The surface this nanobody covered was a mostly helical face of a DUF2513 domain-containing protein, running out into the target's C-terminal tail. Greasy isoleucines and leucines lay there among lysines, glutamines and a few acidic residues.

Target sequence: MELNYDCIRDVLLEIEKVTTFDKSFTLYNNLENLQQYTTEELKYHLRQCDLAGFLYKYQSFMDGNISVLDLSFHGHEFLHSIRTDKVWFKTKDICKELGIKTLNGILQISSQIISQIISDKLGIR

Starting nanobody: QVQLQESGGGLVQAGGSLRLSCAASGSTSFAIRMDWDRQAPGKQRELVATINILGTTNYADSVKGRFTISRDNAKNTVYLQMNSLKPEDTAVYYCNAKYVTRDLGKEQYWGQGTQVTVSS

Every structure and binding outcome here was predicted by computer, and none was measured. Residues are numbered straight along each chain, not by an antibody scheme, and CDR1 to CDR3 are the nanobody's binding loops.

The first mutant, bearing N to S at position 52, was predicted to underperform the starting design. In CDR2, N52 had formed a hydrogen bond with the target's D120. Serine can also donate such a bond, but it is shorter and may have fallen out of reach in this setting. The model could not place the mutant reliably, and asparagine stayed.

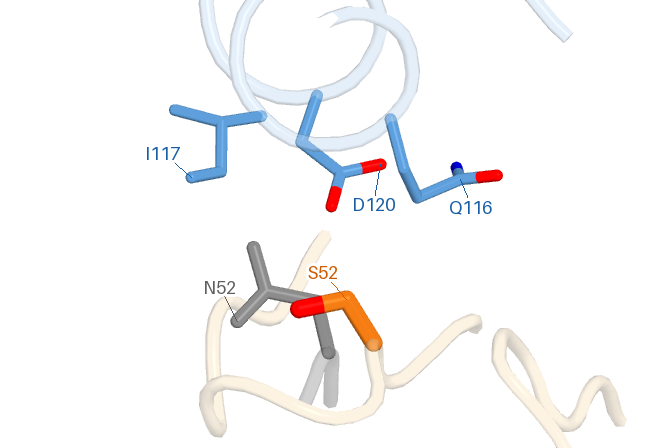
N to S at position 52, with the old side chain in gray, the new one in orange and target residues Q116, I117 and D120 in blue. Only one of the repeated predictions is pictured each time, with dashes for its possible hydrogen bonds; a bond that most other predictions lack is treated as absent in the text.

With T to N at position 28, R to W at position 102 and L to W at position 104, the binder was expected to hold the target less firmly. T28 in CDR1 had rested on the target's E97, and R102 in CDR3 had hydrogen-bonded to the backbone of target L98. The binder's L104 had nestled against target I100, Q108 and I109. Two bulky tryptophans may have crowded this area, but no dependable complex emerged to show which change hurt.

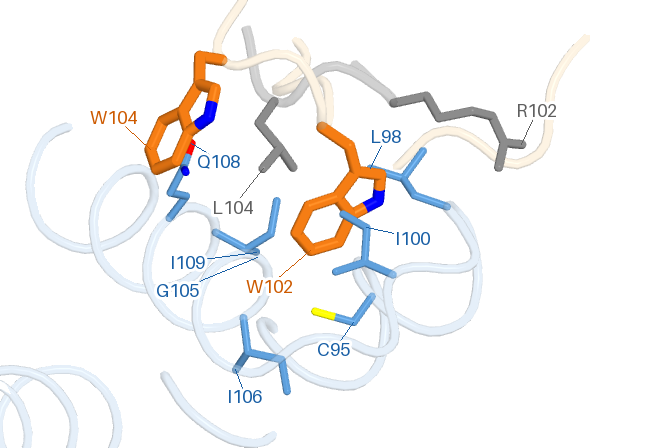
R to W at position 102 and L to W at position 104, overlaid on the earlier pose near target L98, I100, Q108 and I109.

Next came I to D at position 53, which was computed to destabilize binding. This CDR2 isoleucine had lain against the target's K90, I94 and I113. The aspartate's placement was uncertain, but even with a lysine nearby, stripping water from a charged group beside two isoleucines would probably be costly.

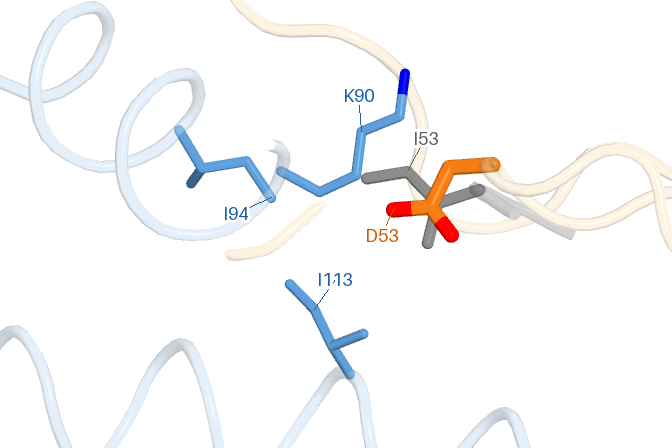
I to D at position 53, superimposed on the earlier pose beside target K90, I94 and I113.

For F to H at position 30, L to M at position 54 and T to D at position 101, predicted binding worsened. F30 in CDR1 had leaned on target D93 and I94, L54 in CDR2 had met target K86 and I117, and T101 in CDR3 had only grazed target L98. The mutant found no convincing fit, so the loss could not be traced to one mutation.

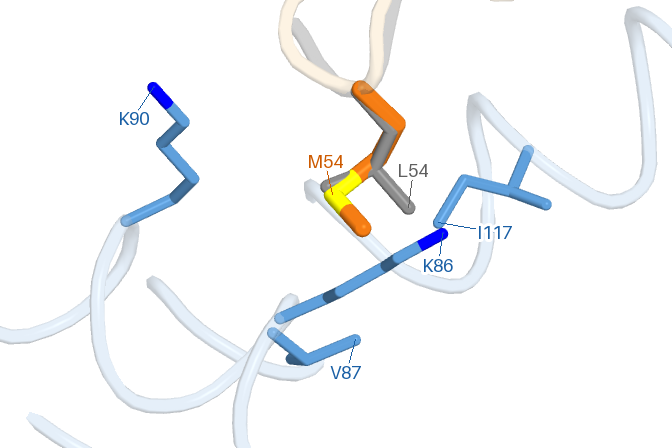
L to M at position 54, laid over the earlier pose with target K86, V87, K90 and I117.

Modelled binding of the mutant with N to T at position 58 trailed that of the starting design. N58 sat in CDR2 and just brushed the target's D120. So faint a contact did not explain the loss, and the mutant's structure was too uncertain to help.

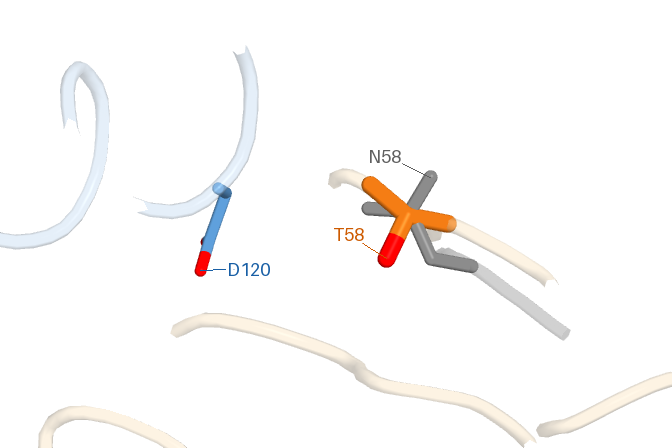
N to T at position 58, beside target D120.

The binder carrying V to H at position 100 fell short of the starting design in the predictions. This CDR3 valine had pressed against the target's Q112. Histidine could in principle bond to a glutamine, but no clear arrangement appeared, and its larger ring may have fitted poorly where compact valine had sat.

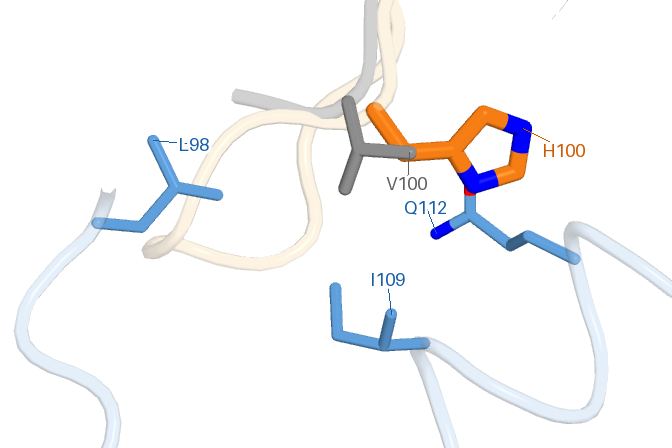
V to H at position 100, overlaid on the earlier pose near target L98, I109 and Q112.

With T to F at position 101, the binder's predicted grip loosened. The threonine had made only glancing contact with the target's L98. An aromatic ring might seem a good partner for leucine, but the model could not settle on a complex, and the old contact offered little explanation.

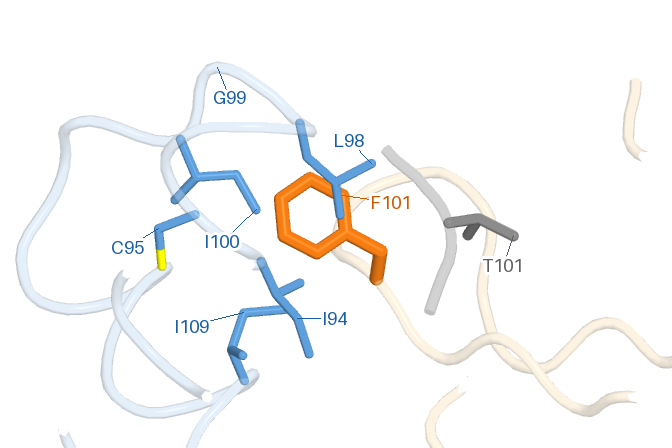
T to F at position 101, set on the earlier pose among target I94, L98, I100 and I109.

The next mutation, L to Q at position 104, was predicted to destabilize the complex. The leucine had touched target I100, Q108 and I109 while its backbone hydrogen-bonded to target Q112. Glutamine offers the same backbone, so the likelier problem was a polar amide facing the isoleucines, though there was no trustworthy structure to confirm it.

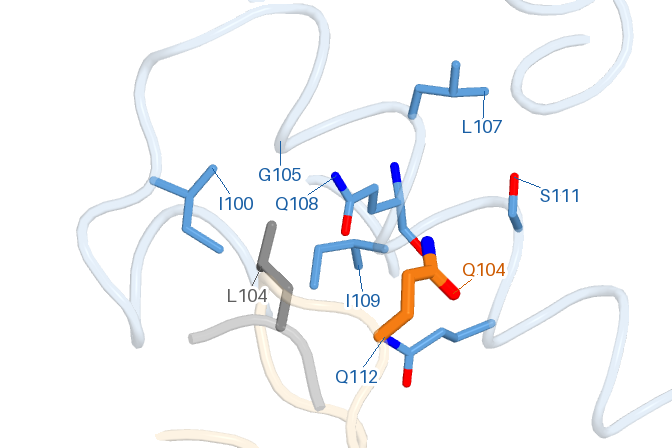
L to Q at position 104, superimposed on the earlier pose near target I100, Q108, I109 and Q112.

After R to N at position 33, L to T at position 54 and V to T at position 100, computed binding declined. R33 in CDR1 had lain against target Q116 and formed a salt bridge with target D120, although it also sat near the like charge of target R125. Asparagine removed the charge behind both effects, while the threonines added polarity where the binder had met target K86, I117 and Q112. With the docking unresolved, any of these could have been responsible.

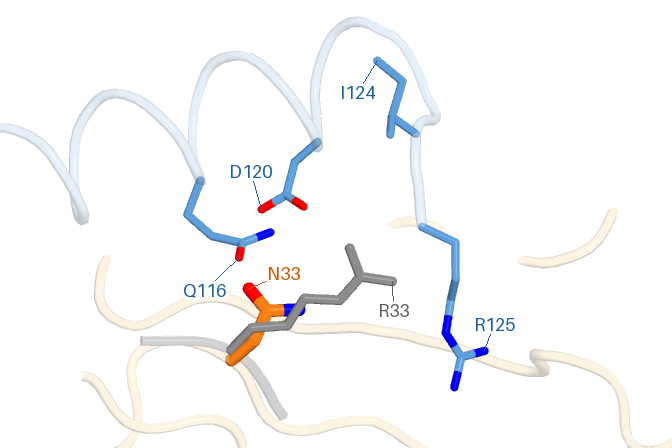
R to N at position 33, laid over the earlier pose with target Q116, D120 and R125.

Predicted binding with I to R at position 53 lagged behind the starting design, which remained the best design so far. The arginine could not be located with confidence, but it would have brought a positive charge toward the target's K90. Since aspartate had also lost here, the simplest reading was that the patch around target I94 and I113 preferred a nonpolar partner.

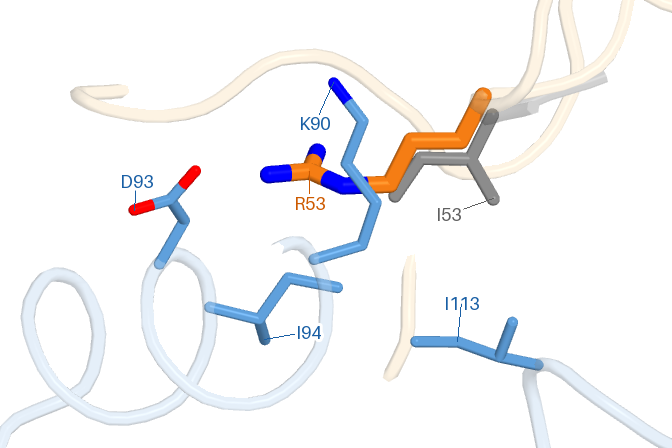
I to R at position 53, overlaid on the earlier pose beside target K90, D93, I94 and I113.

The binder bearing T to V at position 56 was predicted to outperform the starting design, and it became the best design so far. Neither residue at this CDR2 position kept a steady contact with the target, so the contacts did not explain the gain. Valine keeps threonine's shape while trading a hydroxyl for a methyl group, which may have affected how the loop sat.

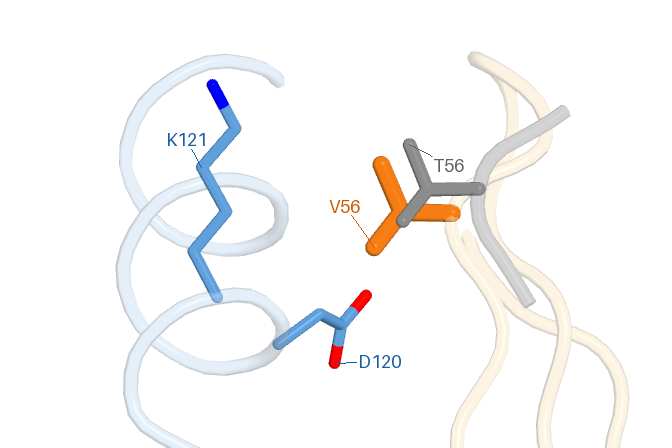
T to V at position 56, with target D120 and K121.

With F to S at position 30, R to S at position 33 and N to S at position 52 added, the binder was expected to hold the target more firmly. Where F30 had rested on target D93, S30 made a backbone hydrogen bond to target E97. S33 kept the contact with target Q116 and replaced the salt bridge to D120 with a hydrogen bond, leaving no positive charge at this position beside target R125. S52 gave up its predecessor's hydrogen bond and lay against target I117 and D120.

Elsewhere, the binder's T50 settled against target D120 and its framework L47 against target G123, although binder D35 now approached the like charge of D120. Serine at position 52 had lost on its own, so its effect apparently depended on its neighbors. Smaller side chains may together have let the surfaces draw closer, but none could be credited alone. All three were carried forward with V56.

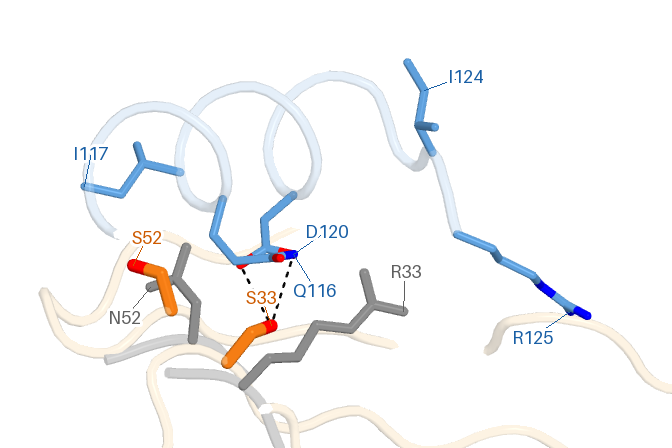
R to S at position 33 and N to S at position 52, near target Q116, I117, D120 and R125.

On that background, I to N at position 53 was computed to be strongly destabilizing for binding. The isoleucine had been leaning on the target's K90, and the mutant had no well-defined placement. Asparagine is neutral, which suggested that losing hydrophobic contact, more than gaining a charge, was the common thread at this position.

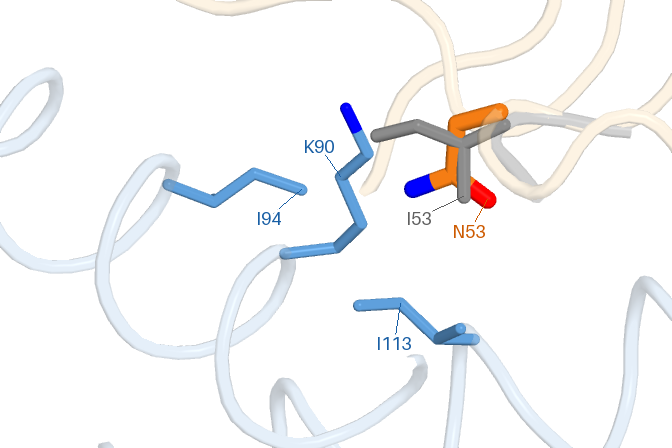
I to N at position 53, set on the earlier pose with target K90, I94 and I113.

For L to H at position 54, N to K at position 58 and T to S at position 101, predicted binding worsened sharply. The binder's L54 had been tucked among target K86, V87, K90 and I117, N58 had met target K121, and T101 had skimmed target L98. Histidine may have spoiled the leucine's fit, or the new lysine may have repelled K121. The model gave no firm complex to separate these possibilities.

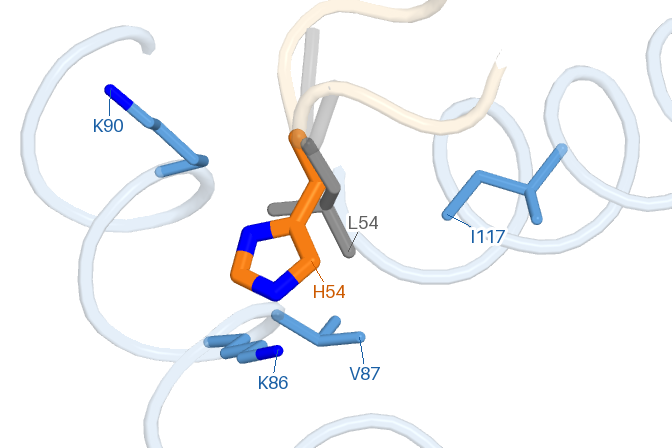
L to H at position 54, superimposed on the earlier pose among target K86, V87, K90 and I117.

Modelled binding with S to I at position 52 fell far behind the best design so far. The serine had sat against the target's I117 and D120. Although the mutant's position was unclear, a bulky, branched side chain plausibly held the surfaces apart and offered the aspartate no polar partner.

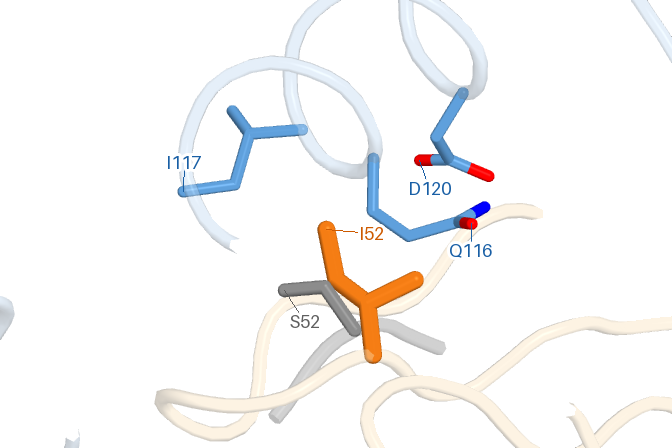
S to I at position 52, beside target Q116, I117 and D120.

The binder bearing G to Y at position 105 beat the best design so far in the predictions, and the tyrosine was kept. Both residues at this CDR3 position merely brushed the target's Q112, and the binder's V100 lost a contact with target L98, so the contacts did not account for the gain. Replacing a flexible glycine may have steadied the loop.

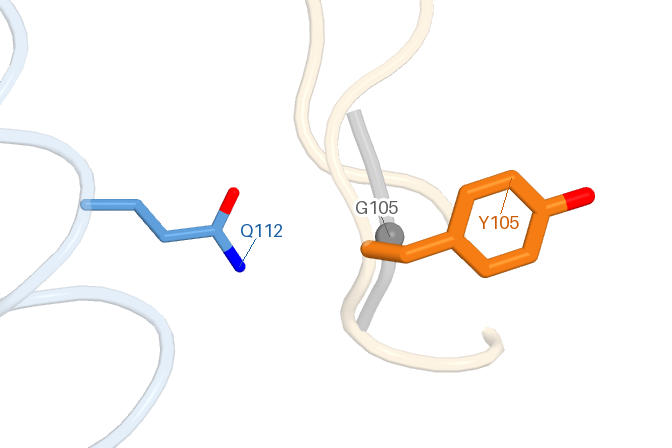
G to Y at position 105, near target Q112.

With T to F at position 28, S to G at position 29 and S to P at position 30, the binder was predicted to hold the target far less firmly, and the mutations were dropped. In CDR1, T28 had grazed target E97 and L98, S29 had rested on both, and S30 had bonded to E97 through its backbone. Proline has no backbone amide hydrogen to donate and glycine has no side chain to pack. Either could have mattered, as could the bulky phenylalanine, but no reliable structure emerged.

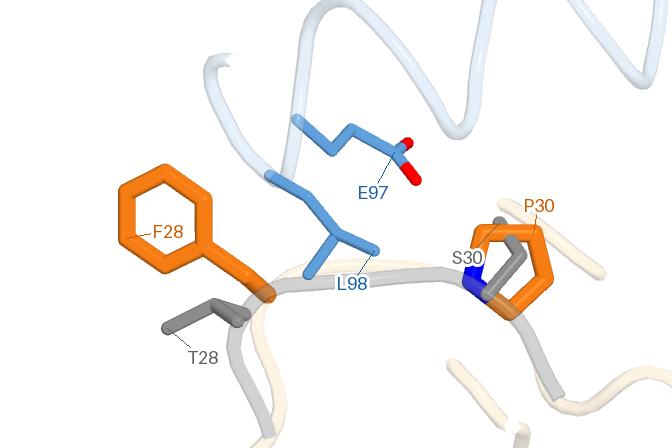
T to F at position 28 and S to P at position 30, overlaid on the earlier pose with target E97 and L98.

The best design overall combined serines at positions 30, 33 and 52 with V56 and Y105. Its predicted binding was far better than the starting nanobody's, and its interface was modelled with confidence.

Final sequence: QVQLQESGGGLVQAGGSLRLSCAASGSTSSAISMDWDRQAPGKQRELVATISILGVTNYADSVKGRFTISRDNAKNTVYLQMNSLKPEDTAVYYCNAKYVTRDLYKEQYWGQGTQVTVSS

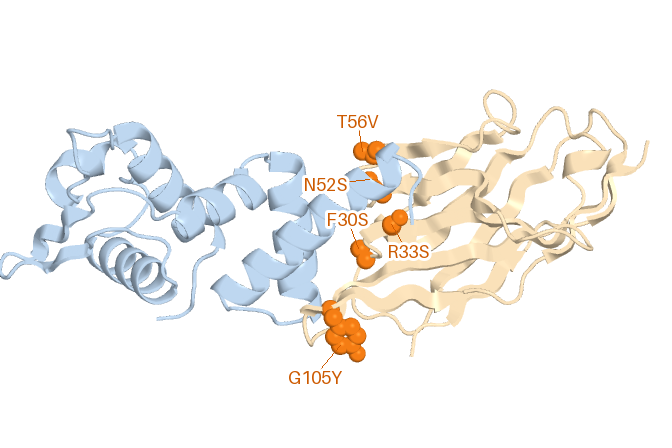
The whole final complex, with the target in pale blue, the binder in pale orange and side chains that differ from the start as orange spheres.

Against this target, the predictions favored nonpolar side chains in CDR2. In the final complex, the binder's I53 lay on target K90 and I94, L54 on target K86, K90 and I117, and V56 now reached target I117 and K121. Around the target's D120 they favored small, hydroxyl-bearing residues as a set: the binder's S33, T50 and S52. The framework acids D35 and D37 paired with target R125, though neither was ever varied.

In the other loops, the favored design held target E97 with S29 and the backbone of S30, set a compact V100 against target Q112, and placed a hydrophobic L104 by target Q108 and I109. Tyrosine was preferred to glycine at binder position 105. The predictions argued against polar or charged residues at binder position 53, isoleucine at 52, threonine at 58, histidine at 100, phenylalanine at 101 and glutamine at 104. Less specifically, they also disfavored the combined changes that replaced L54 or reworked positions 28 to 30 together.